Engineer: The target is a class I SAM-dependent methyltransferase from Gammaproteobacteria.

Target sequence: PYNLLDVGSASGLTLECFANIGIDAWGIENNRHVHAQTPKKWLHRNLLGDVTKLPFEDQSFDVIYDTCLCYVPEDLIDAAIKELYRVTRI

Starting nanobody: QVQLQESGGGLVQPGGSLRLSCAASGLIDSIEYMGWFRQAPGKEREFVAMIDIDDGDTDYADSVKGRFTISRDNGKNTVYLQMDSLKPEDTAVYYCAAEYYYYDDDGLLYGTVSWGQGTQVTVSS

This is the structural model for those sequences.
């Protein structure tokens, strides 16, 4: 029962902010070097992975907060959108 | 996959000490961090401590700083949590955690956390 997925979450610094206001959030980041800066306390919620194949079950999240979709290569955008749709609770 | 086996839990009086151990097997060369989370009844699982397997850098939850010490063995596949000055508030199931990286069949890189089965720590008079 997760509230929000932060797509392009970088080092996951926003997860603390979401938690402070009662939002149950996860992050996903595909850049290994950026993800490696994740605070140790958030490593279980800020995952390394790819938006074209998200490691979450269908309809896991109420809200998608996305800051990276415009950087996805043109030939992969369709797969990314399908995955965002798949994991969103509708 | 990474498999984790905890040991060392038990019943202790307030002010006492326990030492937890966690041994990793499987893809141990892929592990970047190992550590501990805990979960008290009716509460969410919370961060306790974590150690970088390669350089030994550590981090602790504020609630345990100065009382708990995480360490690793020379082989880097076992971590320990020395828990001193235990309080009733430390009562929880303690889970070992390991963060590791792998490539899937399509060559996509993932980072994830494996969990142990948990070991009960009870601090009670």
């Amino acid at each position: 029962p997760y509230n929000l997925l932060d797509v392009g979450s970088a080092s996951g610094l926003t997860l603390e902010c979401f938690a402070n206001i009662g939002i149950d959030a996860w992050g996903i980041e595909n850049n290994r070097h950026v993800h490696a800066q994740t605070p140790k306390k958030w490593l279980h919620r800020n995952l390394l992975g790819d938006v074209t194949k998200l490691p979450f079950e269908d309809q896991s999240f109420d809200v998608i907060y996305d800051t990276c979709l415009c950087y996805v290569p043109e030939d992969l955008i369709d797969a990314a959108i399908k995955e965002l749709y798949r994991v969103t609770r509708i | 996959q990474v498999q984790l086996q905890e040991s060392g839990g038990g019943l202790v009086q307030p002010g006492g000490s326990l030492r937890l151990s966690c041994a990793a097997s499987g893809l141990i060369d892929s592990i970047e961090y190992m550590g501990w989370f805990r979960q008290a009844p009716g509460k969410e699982r919370e961060f306790v401590a974590m150690i970088d397997i390669d350089d030994g850098d550590t981090d602790y939850a504020d609630s345990v700083k100065g009382r708990f010490t995480i360490s690793r063995d020379n082989g880097k596949n076992t971590v320990y949590l020395q828990m001193d000055s235990l309080k009733p508030e430390d009562t929880a199931v303690y889970y070992c955690a390991a963060e590791y990286y792998y490539y899937d069949d399509d060559g996509l890189l993932y980072g994830t956390v494996s969990w142990g089965q948990g070991t009960q720590v009870t601090v009670s008079s």

All structures and binding outcomes here are computed predictions, with no experimental measurement behind them.

Numbering each chain sequentially, what does D59->W in the nanobody's CDR2 do?

Analyst: Predicted binding is much weaker. D59 rests against target K40, and the variant cannot be placed reliably. A bulky indole may suit that lysine's surroundings less well than a small acid.

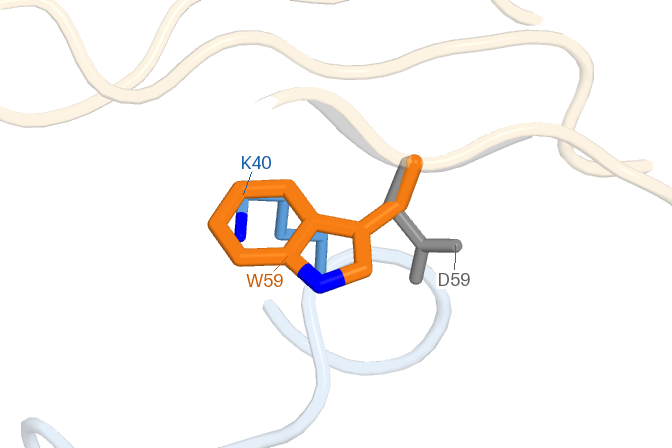
D59->W overlaid on the reference pose near target K40, with the old side chain gray, the new one orange and target residues blue. Each close-up shows one of several predicted models, with close polar atoms joined by dashes; the text goes by what most predictions agree on, which may be fewer bonds.

Engineer: What about Y101->K + L109->F in CDR3?

Analyst: That variant ranks far lower. Both original residues lie against target R32 and L48, and Y101 hydrogen-bonds to target H35. No dependable pose emerges. Lysine might repel R32, or phenylalanine might crowd the patch.

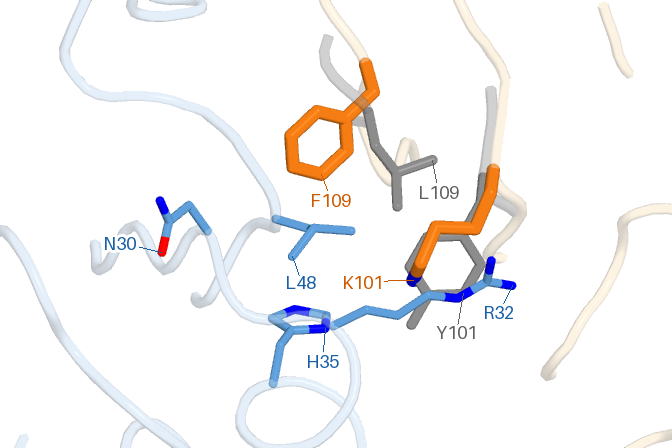
Y101->K + L109->F overlaid on the reference pose, with target N30, R32, H35 and L48.

Engineer: And Y33->K in CDR1, paired with D59->G?

Analyst: By the model, it is far less likely to bind. Binder Y33 touches target K40 and L43, and D59 also meets K40. The new arrangement is uncertain, but adding a positive charge and removing a negative one beside a lysine is plausibly unfavorable.

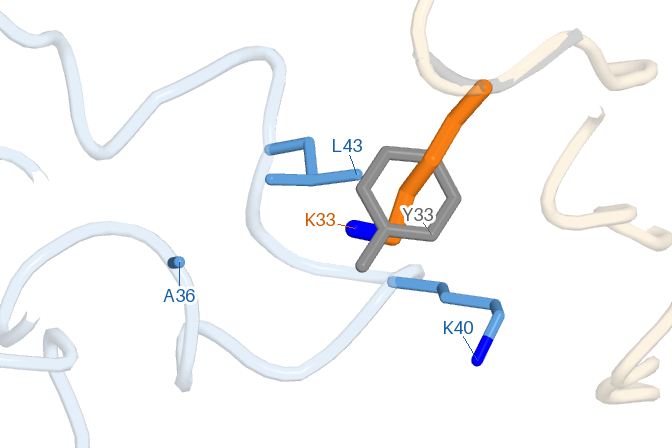
Y33->K overlaid on the reference pose, with target A36, K40 and L43.

Engineer: How does D59->N + G111->V fare?

Analyst: It is predicted to be strongly deleterious, with no trustworthy pose. Asparagine removes the charge near target K40. G111, in CDR3, shares a backbone-to-backbone hydrogen bond with target L48, a close approach that branched valine may disturb. Either mutation could be responsible.

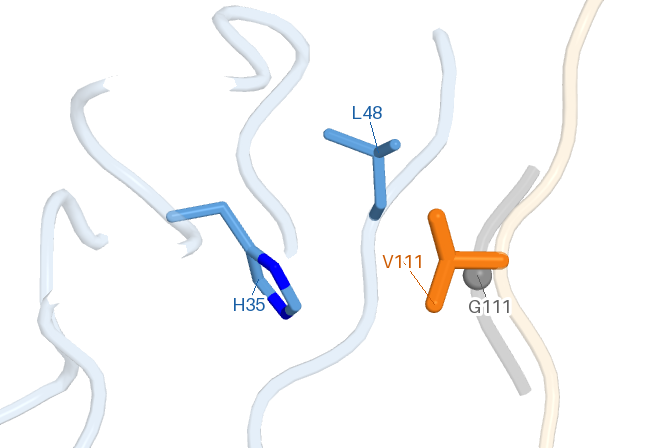
G111->V overlaid on the reference pose, with target H35 and L48.

Engineer: What happens with Y110->I + G111->W?

Analyst: It ranks far below the start. Binder Y110 covers target G49 and P55 and hydrogen-bonds to the backbone of K53. Isoleucine's side chain cannot make that bond, and tryptophan may not fit where glycine sits, though there is no reliable structure to check.

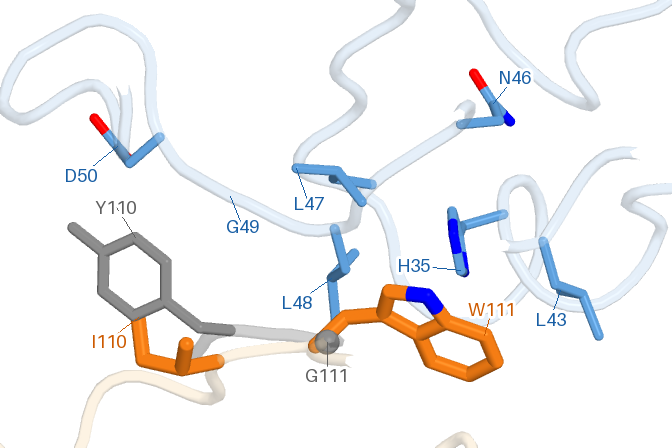
Y110->I + G111->W overlaid on the reference pose, with target H35, L43 and N46 through D50.

Engineer: How about D52->G + E99->H, in CDR2 and CDR3?

Analyst: Predicted binding is stronger, and this becomes the reference. Binder position 52 still only grazes target K40. H99 sits against target L43 as the glutamate did, and binder V113 now joins it. However, binder E32 loses its salt bridge to target R32, and Y101 its hydrogen bond to target H35. Removing an acid beside leucine may help, but the contacts do not clearly explain the gain.

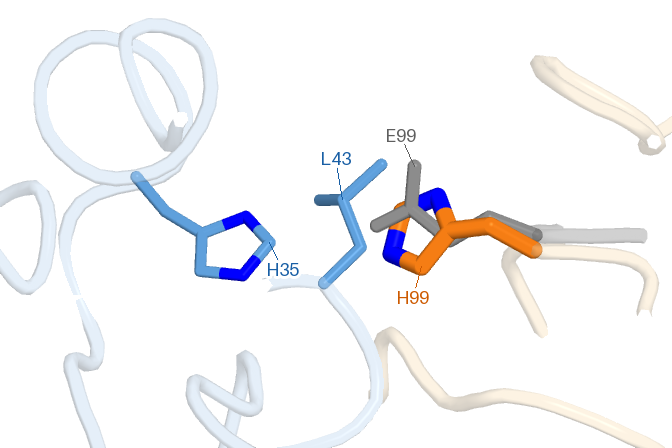
E99->H, with target H35 and L43.

Engineer: What does D106->R in CDR3 do on that background?

Analyst: It ranks higher and is carried forward. Aspartate's salt bridge with target K53 gives way to an arginine that lies along K53 and hydrogen-bonds to target T52. Binder D104 also loses its bridge to K53, and L108 its packing there. The longer side chain's reach seems to outweigh those losses.

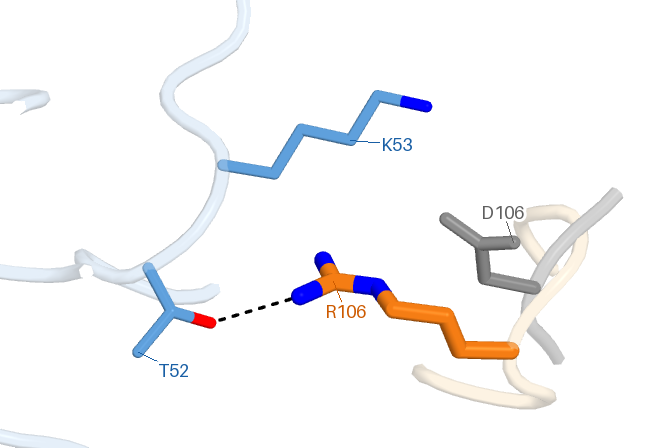
D106->R, with target T52 and K53.

Engineer: And Y110->R + G111->Y?

Analyst: Predicted binding is far weaker, and the placement is unreliable. The pair removes the ring covering target G49 and P55 and adds bulk at the backbone contact with target L48. Either change could be disruptive.

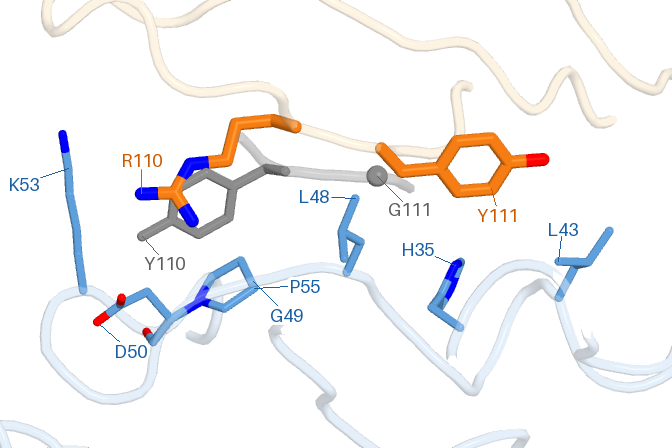
Y110->R + G111->Y, with target H35, L48, G49, K53 and P55.

Engineer: What comes of H99->S + R106->Q?

Analyst: The variant ranks lower. Serine hardly reaches target L43, while glutamine loses the bond to target T52 and only brushes K53. The salt bridges from binder E32 and D104 return, as does L108's packing on target K53, but apparently they do not compensate.

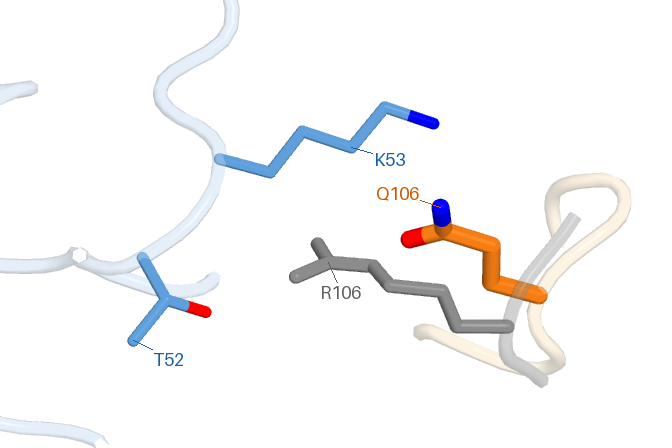
R106->Q, with target T52 and K53.

Engineer: How does Y33->D + G111->S compare?

Analyst: It is predicted to be beneficial and becomes the reference. Binder D33 keeps the contact with target L43 and takes over the salt bridge to K40 from binder D57, which now simply rests against that lysine. S111 retains the backbone bond to target L48, adds another hydrogen bond to its backbone and packs against it. Binder Y110 gains contact with target D50, while V113 leaves target L43. Both mutations look chemically suitable, but neither is isolated.

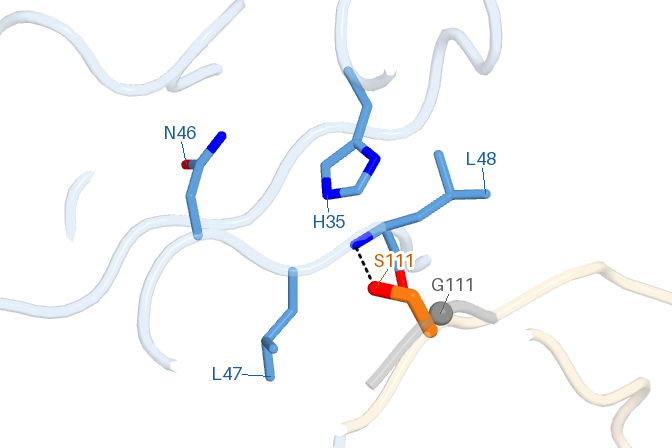
G111->S, with target H35, N46, L47 and L48.

Engineer: From there, what about L109->Y + S111->V?

Analyst: That ranks far lower. Y109 keeps leucine's contacts with target R32 and L48. V111 keeps the backbone pairing and touches target H35, but lacks serine's extra hydrogen bond. Binder Y101 loses target L48 and Y110 loses target D50, although H99 gains bonds to the target backbone at L43 and H44. The larger residues may shift the loop unfavorably.

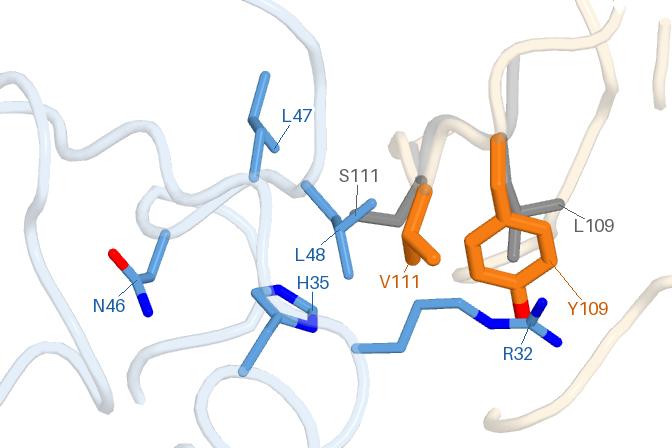
L109->Y + S111->V, with target R32, H35 and N46 through L48.

Engineer: And Y110->F + S111->V?

Analyst: The model makes it much less likely to bind and finds no convincing pose. Both mutations remove a hydroxyl, which probably costs hydrogen bonds to the target backbone at K53 and L48.

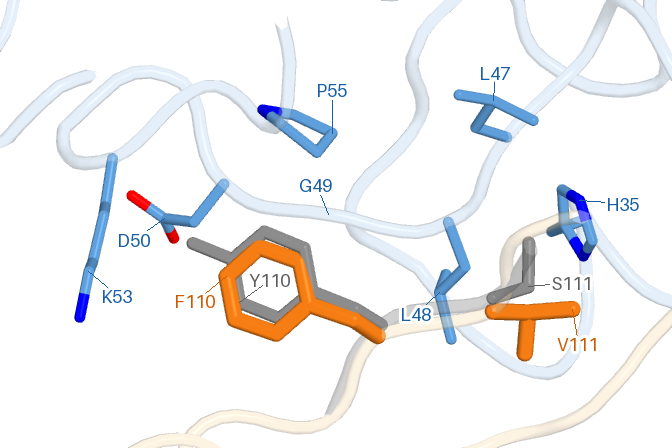
Y110->F + S111->V, with target H35, L48, G49, K53 and P55.

Engineer: What does Y110->E + V113->Y give?

Analyst: Much weaker predicted binding, without a settled structure. Glutamate would replace an aromatic ring with an acid near target D50, and tyrosine may be too large where binder V113 meets target H44.

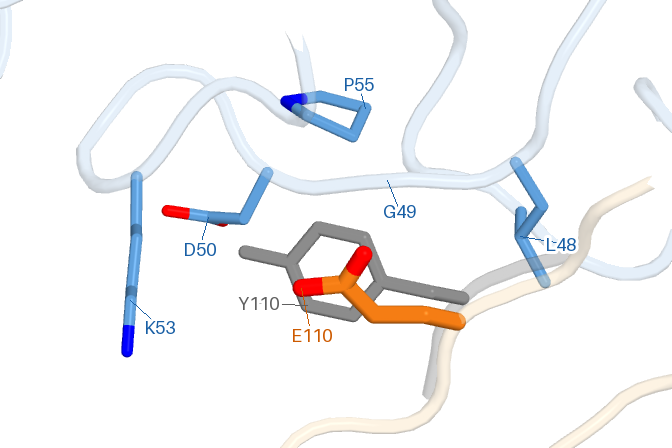
Y110->E overlaid on the reference pose, with target G49, D50, K53 and P55.

Engineer: How about D59->S + Y110->F?

Analyst: It falls far below the reference. S59 still touches target K40. F110 contacts target G49, K53 and P55, but loses D50 and the backbone hydrogen bond. Binder R106 loses its bond to target T52 and brings its charge close to the like-charged K53, although binder D104 regains its salt bridge.

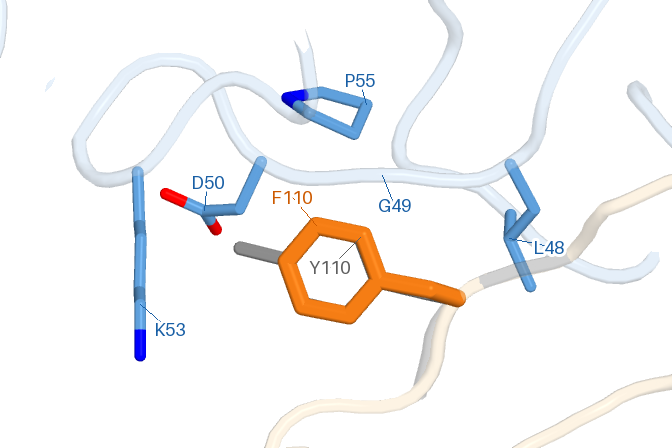
Y110->F in the double variant, with target G49, D50, K53 and P55.

Engineer: And Y110->F alone?

Analyst: It is predicted to be deleterious, though less severely. Phenylalanine keeps only target G49, losing D50, P55 and the bond to K53's backbone. This suggests that the hydroxyl anchors the ring, and that D59->S adds a penalty in the preceding pair.

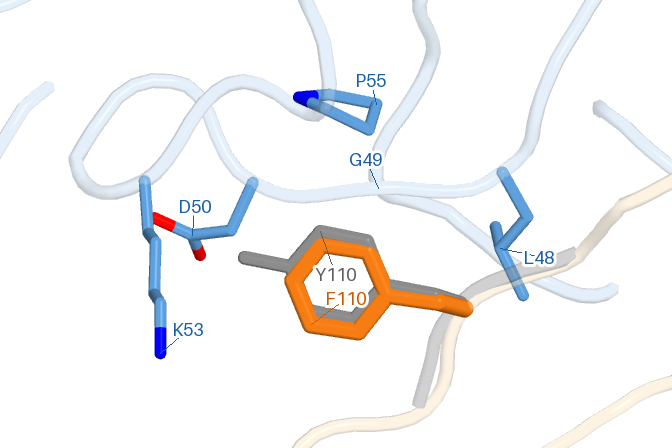
Y110->F, with target L48, G49, D50, K53 and P55.

Engineer: What does D104->E in CDR3 change?

Analyst: It is predicted to be neutral, so the reference stays. D104 scarcely reaches target K53, whereas the longer glutamate forms a salt bridge with it. Binder Y110 loses contact with target D50. These effects may cancel, or the bridge may be worth little.

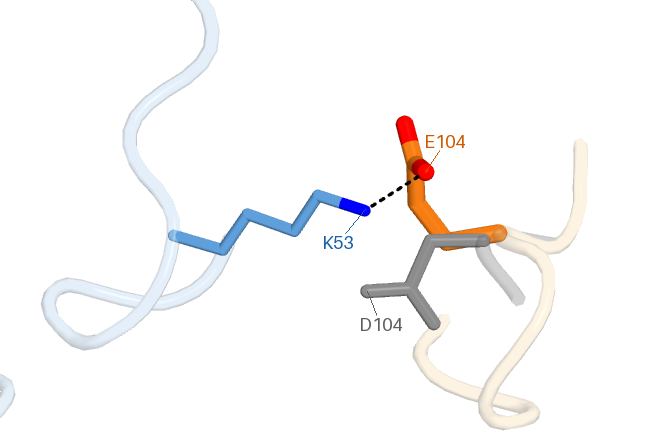
D104->E, with target K53.

Engineer: Which design ranks highest overall?

Analyst: The one carrying Y33->D + D52->G + E99->H + D106->R + G111->S. It ranks far above the start, with a confidently predicted interface.

Final sequence: QVQLQESGGGLVQPGGSLRLSCAASGLIDSIEDMGWFRQAPGKEREFVAMIGIDDGDTDYADSVKGRFTISRDNGKNTVYLQMDSLKPEDTAVYYCAAHYYYYDDRGLLYSTVSWGQGTQVTVSS

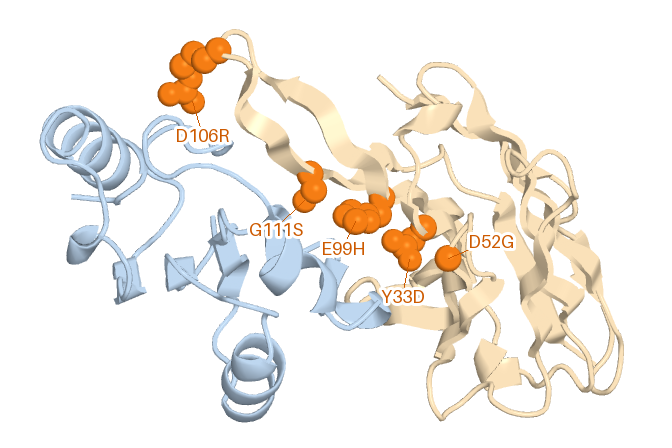
The final complex, with the target pale blue, the binder pale orange and side chains that differ from the start as orange spheres.

Engineer: So what does this target want from a binder?

Analyst: The predictions favor a CDR3 that hydrogen-bonds to the target backbone at L48 and K53. That means tyrosine at binder position 110 and a small residue at 111, with serine in the best design. Binder Y101 and L109 also pack against target L48. At 106, arginine reaching target T52 is preferred to aspartate, and extra salt bridges to K53 bring no consistent gain.

Around target K40, the favored design has aspartates at binder positions 33, 57 and 59. Binder H99 covers target L43, while V113 and framework F37 and W115 surround target H44. The support for D33, G52, H99 and S111 comes only from paired mutations.

The predictions argue against replacing binder Y110 or D59 and, on the evidence of pairs, against branched or aromatic residues at 111 and lysine at 33 or 101.